The target is C-type lectin domain family 2 member D-like from Gekko japonicus.

Target sequence: MPAAPSPPDTISGSSDTGPCPQVWIRNGGRCYFFSSAEKTWDASQTNCSTQGGFLVAMDTPEERDFVFGSQPPTYFWLDACKEDVGKPWKRADGSLFNNTFPIVGEGLCAYMNERTPSSTWCDSNRQWICTKPEDSF

Starting minibinder: QEEKRSSEYMKRQALKNIAEYTEAFEENRAKVLEKYESGGGSAEQAQKRMDKLERQFAFTMRRQLKRLQ

The two are predicted to dock like this:
């Protein structure tokens, strides 16, 4: 007999009422949803919002390491857009993008081009990643 | 004909986005209120969440309405 059997066989694989919804992946106090479909930037943002979340921002090294270590789509939308040419980058909530990284290109909506933050027109279709705090609605 | 498709397509996308996001906004607002009414948080937490939802809604609508111009 092992000297210290685990308390209640925390049965992995049981239906967990974990801090994240089913099919979302938990990391660092947040939940992440990796789409298999493609949508425009705005439709992707709406999909995330319907699930209580936002497009991934990729603002911190921890988030970048997690996402890239999770075999993400080659191209995925980011939480940054412009209202018009010559205007600043903003998040979906209207706050200013904090210039954590440069976004190359002339488009109005940001996406990750492999590992390069890039921009393209907002009505193109790409996969996306949603995120939200764990234990949120 | 193709100019009509391009401009008309953009307007249709904007209208679609407006409808879908408005529905999401109303649902999220209702969830915040329901959580607060069931004792799941403070009035301050509920208000902060409502403010964030309203800012997102206003920004989203501003972007889509410009596309209808």
């Amino acid at each position: 007999m092992p000297a210290a059997p685990s308390p209640p066989d925390t049965i992995s694989g049981s239906s967990d009422t974990g801090p994240c919804p089913q099919v979302w992946i938990r990391n660092g106090g947040r939940c992440y949803f990796f789409s298999s479909a493609e949508k425009t930037w705005d439709a992707s943002q709406t999909n995330c919002s319907t699930q209580g979340g936002f497009l991934v921002a990729m603002d911190t090294p921890e988030e970048r390491d997690f996402v890239f270590g999770s075999q993400p789509p080659t191209y995925f939308w980011l939480d940054a857009c412009k209202e018009d040419v010559g205007k600043p980058w903003k998040r979906a909530d209207g706050s200013l993008f904090n210039n954590t990284f440069p976004i190359v290109g002339e488009g109005l909506c940001a996406y990750m081009n492999e590992r390069t933050p890039s921009s393209t027109w907002c009505d193109s279709n790409r996969q996306w990643i949603c995120t939200k705090p764990e234990d949120s609605f | 004909q193709e100019e009509k498709r391009s401009s008309e397509y953009m307007k249709r996308q904007a209208l679609k986005n407006i409808a879908e996001y408005t529905e999401a906004f109303e649902e999220n607002r209702a969830k915040v209120l329901e959580k607060y009414e069931s004792g799941g948080g403070s009035a301050e937490q509920a208000q902060k969440r409502m403010d964030k939802l309203e800012r997102q809604f206003a920004f989203t609508m501003r972007r889509q309405l410009k596309r209808l111009q």

All structures and outcomes here were computed rather than measured, so read every effect on binding as a prediction.

## Mutant 1

Q13G/F59L was predicted to bind far worse than the starting design. F59, on the binder's second helix, had rested against target C81, E83, K90, A92 and G94, while Q13, on the first, only grazed target T40 and D123. The mutant could not be placed reliably. Leucine may have covered too little of the ring's footprint, and glycine may have loosened the first helix.

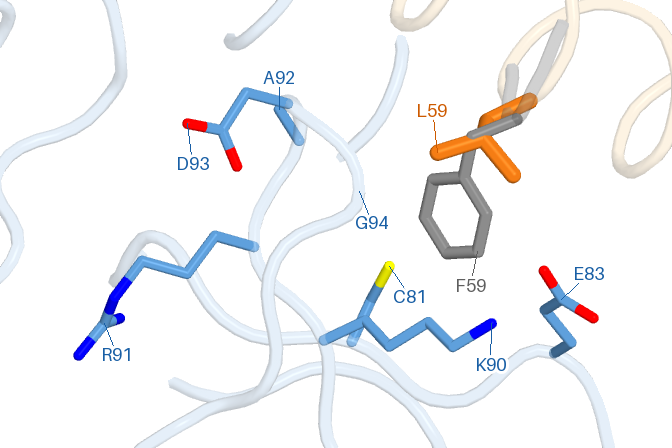
F59L beside target C81, E83, K90, A92 and G94, with the old side chain gray, the new one orange and target residues blue. Here and below, any dashes link polar atoms that lie close in one sampled model; a bond that most other predictions lack is treated as absent in the text.

## Mutant 2

F59M/K66N was also predicted to bind far worse than the start, and its position on the target was uncertain. Binder K66 had only brushed target E83, so the ring at 59 was the likelier loss. Methionine is hydrophobic too, but its flexible chain offers no broad, flat face.

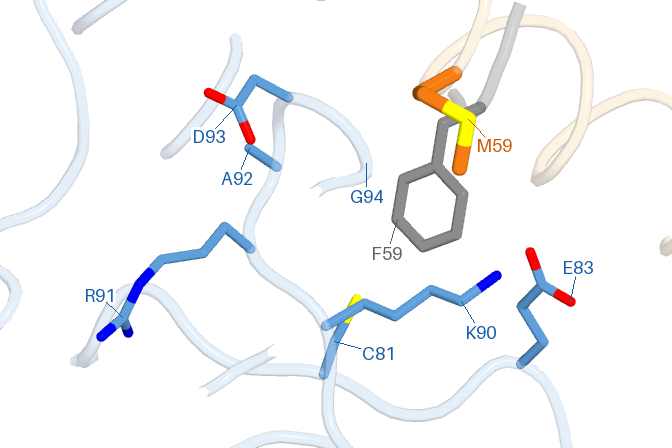
F59M with target C81, E83 and the stretch from K90 to G94.

## Mutant 3

With K52I/R63H, predicted binding was much worse than for the start. On the second helix, K52 had touched target F54, and R63 had lain along target W41, C81 and E83 while forming a salt bridge with D42. No convincing complex emerged. Histidine, shorter and mostly neutral, probably could not replace both the packing and the charge of arginine, though K52I may have contributed.

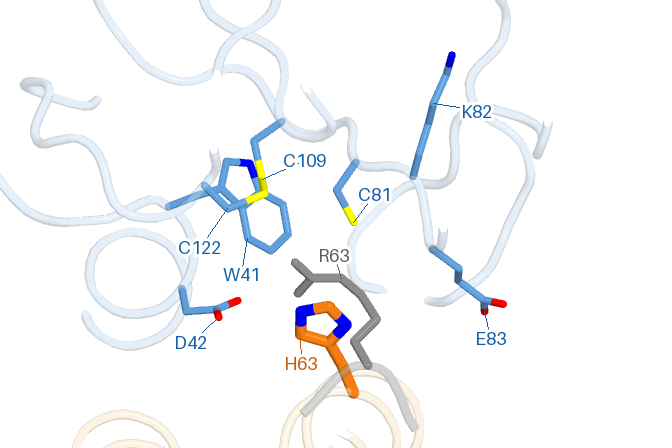
R63H among target W41, D42, C81 and E83.

## Mutant 4

The first-helix pair K31D/V32I was predicted to bind far worse than the start, leaving no dependable binding mode. K31 had leaned on target F137, and V32 had made no lasting contact. Aspartate is short and a poor helix former, but these sparse contacts did not explain so large a loss.

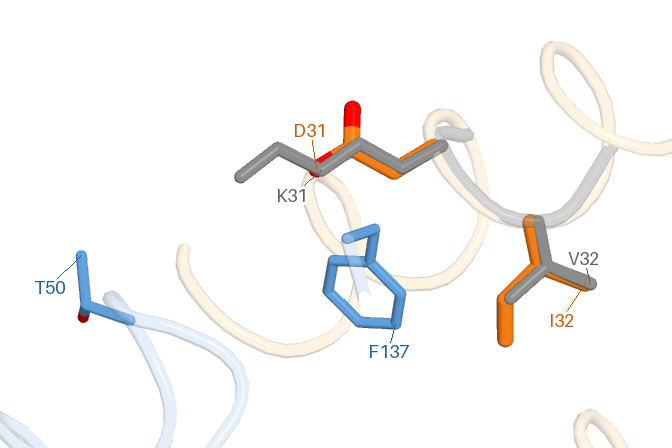
K31D/V32I laid onto the earlier design's pose, near target T50 and F137.

## Mutant 5

R49S/K66Y left predicted binding about the same, so the starting design was kept. On the second helix, serine gave up R49's contact with target F137, while tyrosine settled against target E83 and D84, where K66 had hardly reached. Binder R5 also picked up target W121. Either the gains offset the loss or these contacts mattered little.

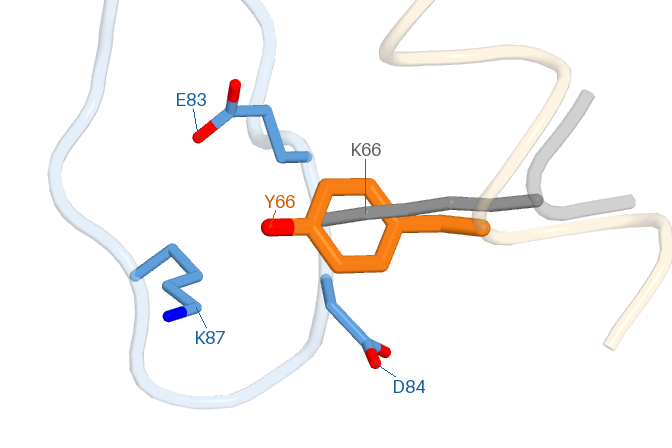
K66Y next to target E83, D84 and K87.

## Mutant 6

R49K/Q56K was predicted to bind better than the start and became the best design so far. Q56, in the second helix, had rested on target F54 and D93. Lysine kept both, added packing against target Q45 and A92, and hydrogen-bonded to target Q45 and S49. Meanwhile binder position 49 lost target F137, and binder N28 lost its bond to the target's S49 side chain. Lysine's longer reach at 56 was the plausible source of the gain, although it was not tested alone.

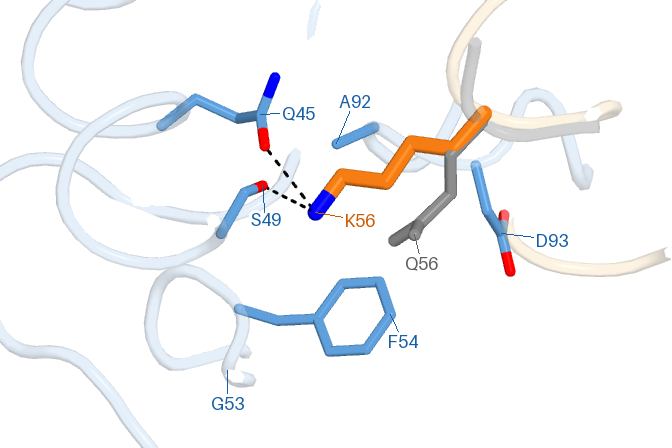
Q56K with target Q45, S49, F54, A92 and D93.

## Mutant 7

Added to that design, N28L/F59I was predicted to bind far worse, and no trustworthy pose was found. Binder N28 had hydrogen-bonded to the backbone of target S49, which a leucine side chain cannot do. Branched isoleucine probably also fitted poorly where F59 had spread across target C81, E83 and the K90 to G94 loop.

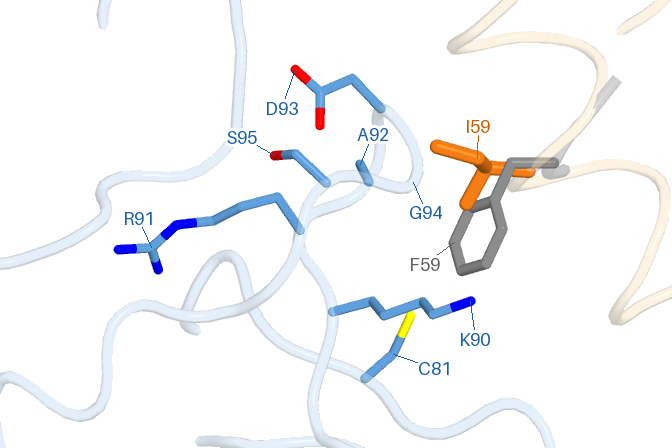
F59I overlaid on the earlier design's pose, with target C81 and K90 through S95.

## Mutant 8

Y21S/F59T made predicted binding much worse than that of the best design so far. Both aromatic side chains, Y21 against target T46 and F59 against the loop around target A92, gave way to small polar ones. The lost packing surface could explain why the mutant had no well-defined placement.

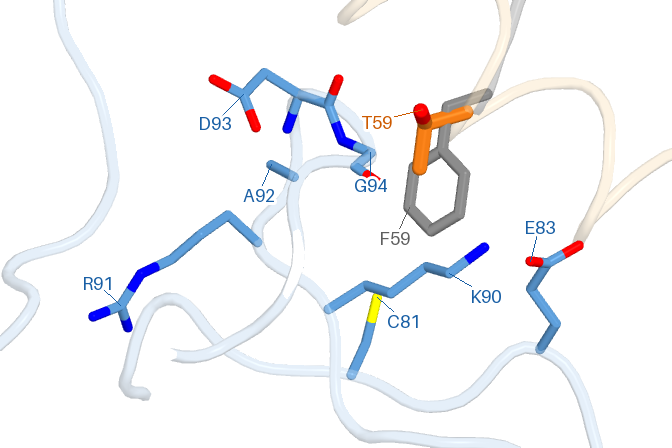
F59T superimposed on the earlier design's pose, beside target C81, E83, K90 and A92.

## Mutant 9

E20D/K52L was predicted to bind better, and both mutations joined R49K/Q56K in the best design so far. Binder K52 had by then no persistent contact, whereas leucine lay against target F54 and D93. A nonpolar side chain beside that phenyl ring may have helped, while position 20 made only glancing contact with target T46 before and after. Elsewhere, binder R5, M10 and K35 gained target W121, D123 and F137, respectively, and F59 lost target D93, so the benefit need not have been local.

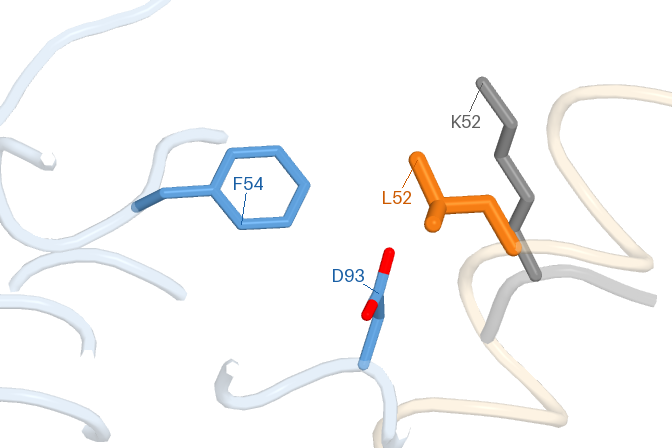
K52L alongside target F54 and D93.

## Mutant 10

Against this new background, K31N/K56L was predicted to bind far worse. Binder K56 had hydrogen-bonded to target S49 and the backbone of G53 while lying on F54 and D93. Leucine packed against target F54 and A92 but could make neither bond. Binder F59 also lost target G94, and T60 its bond to target Q45. Because K31N removed only a faint contact with target T50, the result suggested that position 56 needed a polar tip as well as a hydrocarbon stem.

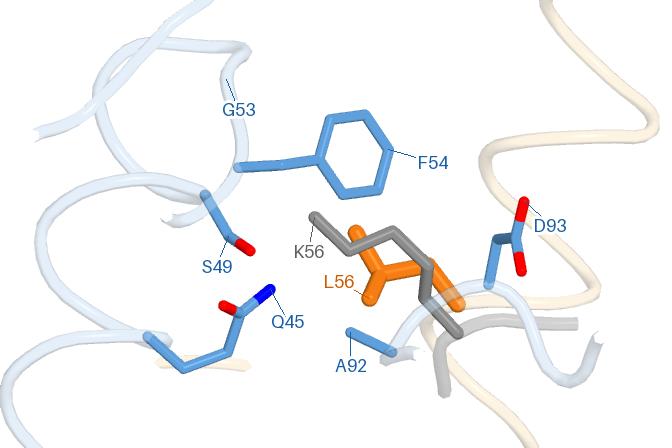
K56L surrounded by target Q45, S49, G53, F54, A92 and D93.

## Mutant 11

K4R/R63Y was predicted to bind much worse than the best design so far, with no reliable docking. K4, in the binder's N-terminal loop, had no regular partner, which pointed to R63. Tyrosine might supply bulk against target W41 and C81, but it cannot form arginine's salt bridge with target D42.

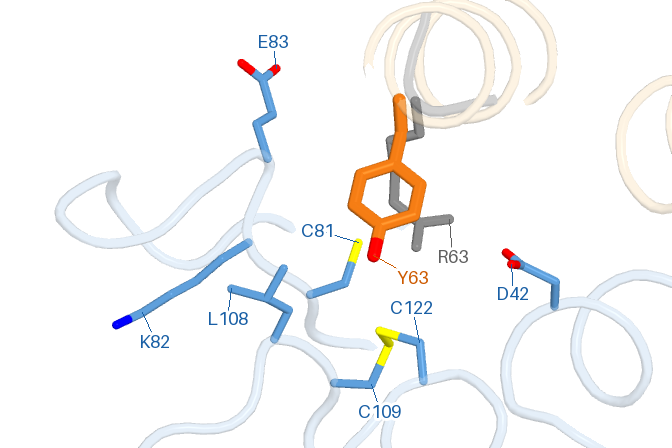
R63Y near target D42, C81, E83 and L108.

## Mutant 12

Predicted binding was essentially unchanged by N28M/K35P, which was not carried forward. Methionine exchanged N28's hydrogen bond to the target S49 backbone for packing against target S49, T50 and F137. Proline dropped K35's contact with F137, and binder Q13 replaced M10 against target D123. The bond from position 28 therefore seemed replaceable, at least when new packing came with the change.

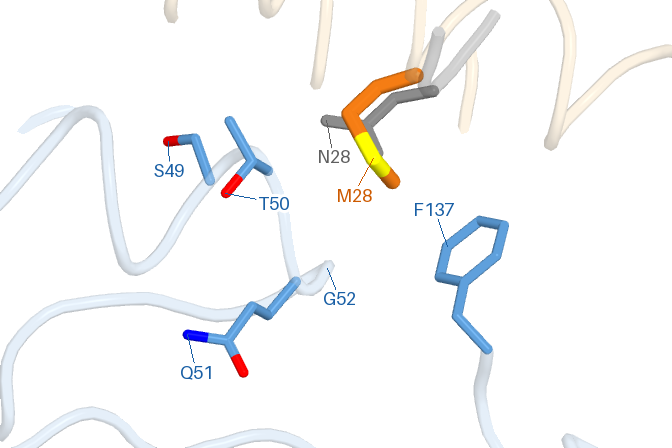
N28M beside target S49, T50 and F137.

## Mutant 13

For N28S/R67K, the prediction was far worse binding than for the best design so far, without a credible bound arrangement. R67, near the end of the second helix, had formed salt bridges with target D42 and D123. Lysine keeps the charge but may not have spanned both carboxylates, and serine at 28 may have been too short either to bond or to pack at target S49. The two effects could not be separated.

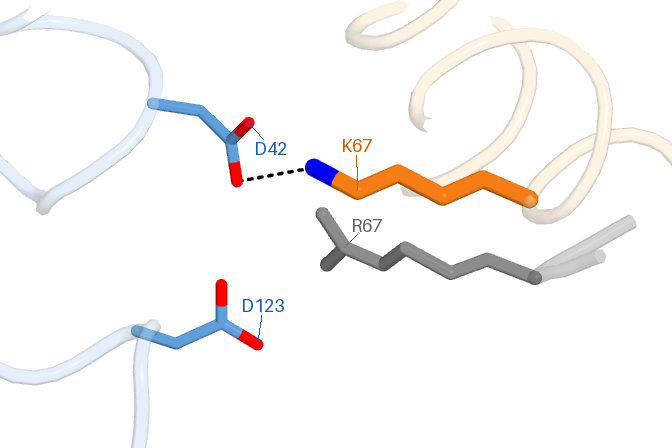
R67K with target D42 and D123.

## Mutant 14

R5E/F59M was predicted to bind far worse as well, and the complex was left undefined. Methionine again replaced the ring lying against target C81, K90 and A92. Binder R5 had rested on target W121, and a glutamate there may also have been unwelcome near the target's acidic D123.

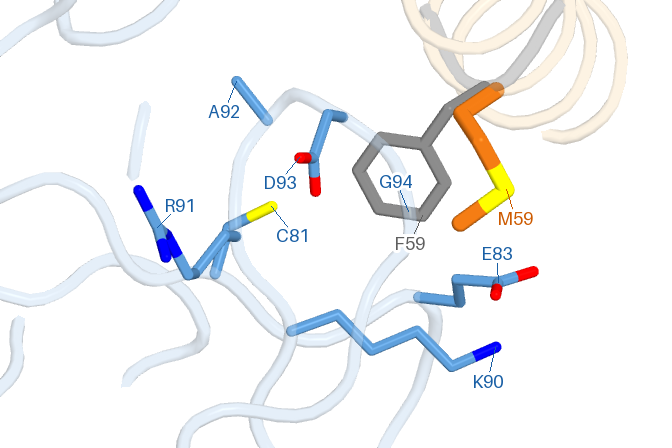
F59M mapped onto the earlier design's pose, with target C81, E83, K90, A92 and G94.

## Mutant 15

F59L/R62K was predicted to bind much worse than the best design so far and gave no secure pose. Binder R62 had paired with target E83 while sitting near the like charge of target K90. Lysine preserved that charge, if not the geometry, so suspicion again fell mainly on the loss of F59's aromatic packing.

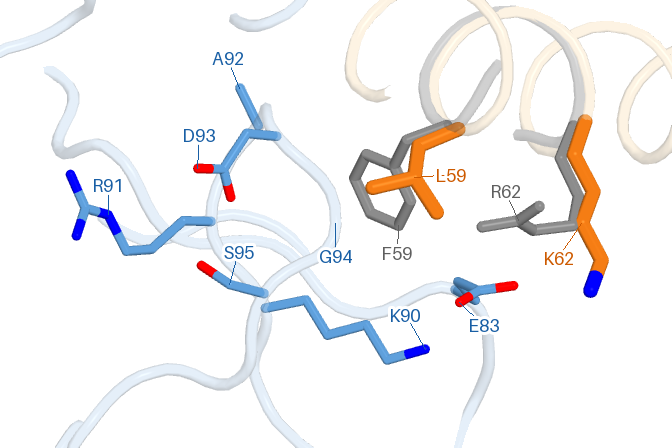
F59L/R62K placed on the earlier design's pose, near target E83 and K90 through S95.

## Mutant 16

With K35A/Q64D, the binder was predicted to bind far worse, and its orientation was unresolved. K35 had touched target F137, a contact already shed harmlessly in N28M/K35P, though M28 had covered F137 there. Binder Q64 had hydrogen-bonded to target D42. Aspartate would remove that donor and set one negative charge against another, which seemed the likelier cause.

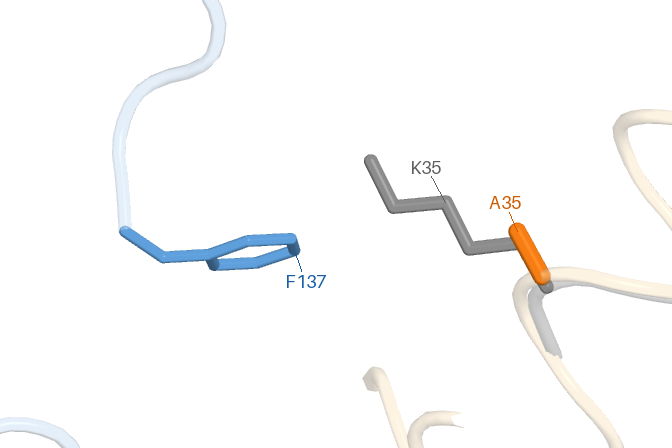
K35A laid over the earlier design's pose, next to target F137.

## Mutant 17

T60L/R67Y was predicted to bind better and was adopted into the best design so far. On the second helix, leucine traded T60's hydrogen bond to target Q45 for nonpolar contact with target W41 and A92. Tyrosine gave up R67's salt bridges to target D42 and D123 and only skimmed target L108.

Those acidic residues found other partners: binder R5 formed a salt bridge and Y9 a hydrogen bond with D123, and Y21 bonded to the backbone of D42. Binder M10, Y21 and K56 each lost some packing. The gain may have come from the leucine, the rearranged polar contacts or both.

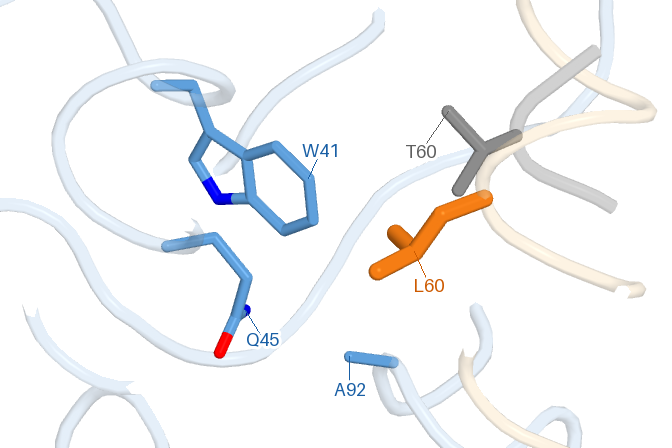
T60L among target W41, Q45 and A92.

## Mutant 18

D51L/L60Q was predicted to bind about as well as that design and was not kept. Binder position 51 had no stable contact in either form. Glutamine replaced L60's packing against target W41 and A92 with a hydrogen bond to the A92 backbone. Binder N17 and N28 gained bonds to target D42 and S49, while Y21 and L52 lost contacts. Position 60 apparently did not have to be hydrophobic.

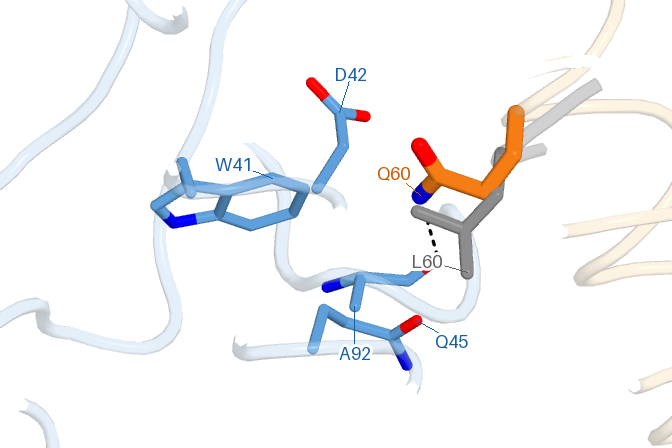
L60Q with target W41, D42, Q45 and A92.

## Mutant 19

L52I/L60F made no appreciable difference to predicted binding, and both leucines were retained. Isoleucine lost L52's contacts with target F54 and D93, and phenylalanine lay against target D42 and Q45 instead of W41 and A92. The binder shifted, with Y9 and Y21 losing hydrogen bonds while M10 and Y21 gained packing. That exchange may have let the interface absorb the larger ring.

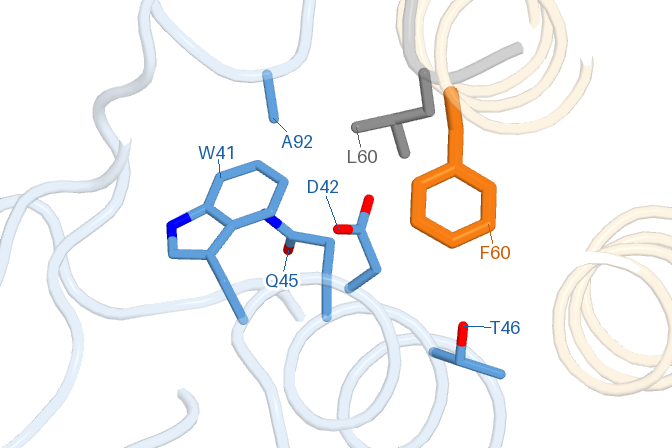
L60F beside target W41, D42, Q45, T46 and A92.

## The final design

The best design overall was mutant 17, which carried E20D/R49K/K52L/Q56K/T60L/R67Y and was predicted to bind far better than the start, with a confidently modelled interface.

Final sequence: QEEKRSSEYMKRQALKNIADYTEAFEENRAKVLEKYESGGGSAEQAQKKMDLLERKFAFLMRRQLKYLQ

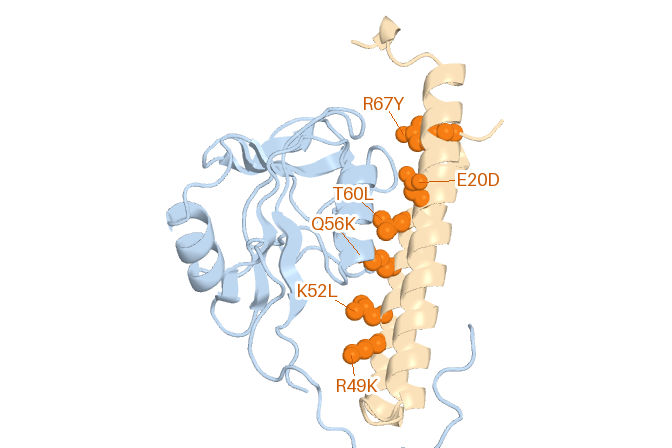
The whole final complex, with the target pale blue, the binder pale orange and side chains that differ from the start as orange spheres.

The predictions favored an interface carried mainly by the binder's second helix. It had phenylalanine at 59 against target C81, E83 and the K90 to G94 loop, arginine at 63 to lie along target W41 and pair with D42, and lysine at 56 to cover target F54 while bonding to Q45, S49 and G53. A neutral donor at 64 suited target D42, and binder R62 and K66 met target E83 and D84. Binder R5, Y9 and Y21 supplied further polar partners for target D123 and D42.

Leucines at 52 and 60 and tyrosine at 67 accompanied predicted gains, although 60 also accepted glutamine or phenylalanine, and 52 isoleucine alongside the latter. The changes to avoid appeared to be a nonaromatic residue at 59, histidine or tyrosine at 63, a purely hydrophobic side chain at 56 and an acid facing target D42, along with the pairs K31D/V32I and N28S/R67K. Because every mutant carried two mutations, each single-position preference remained an inference.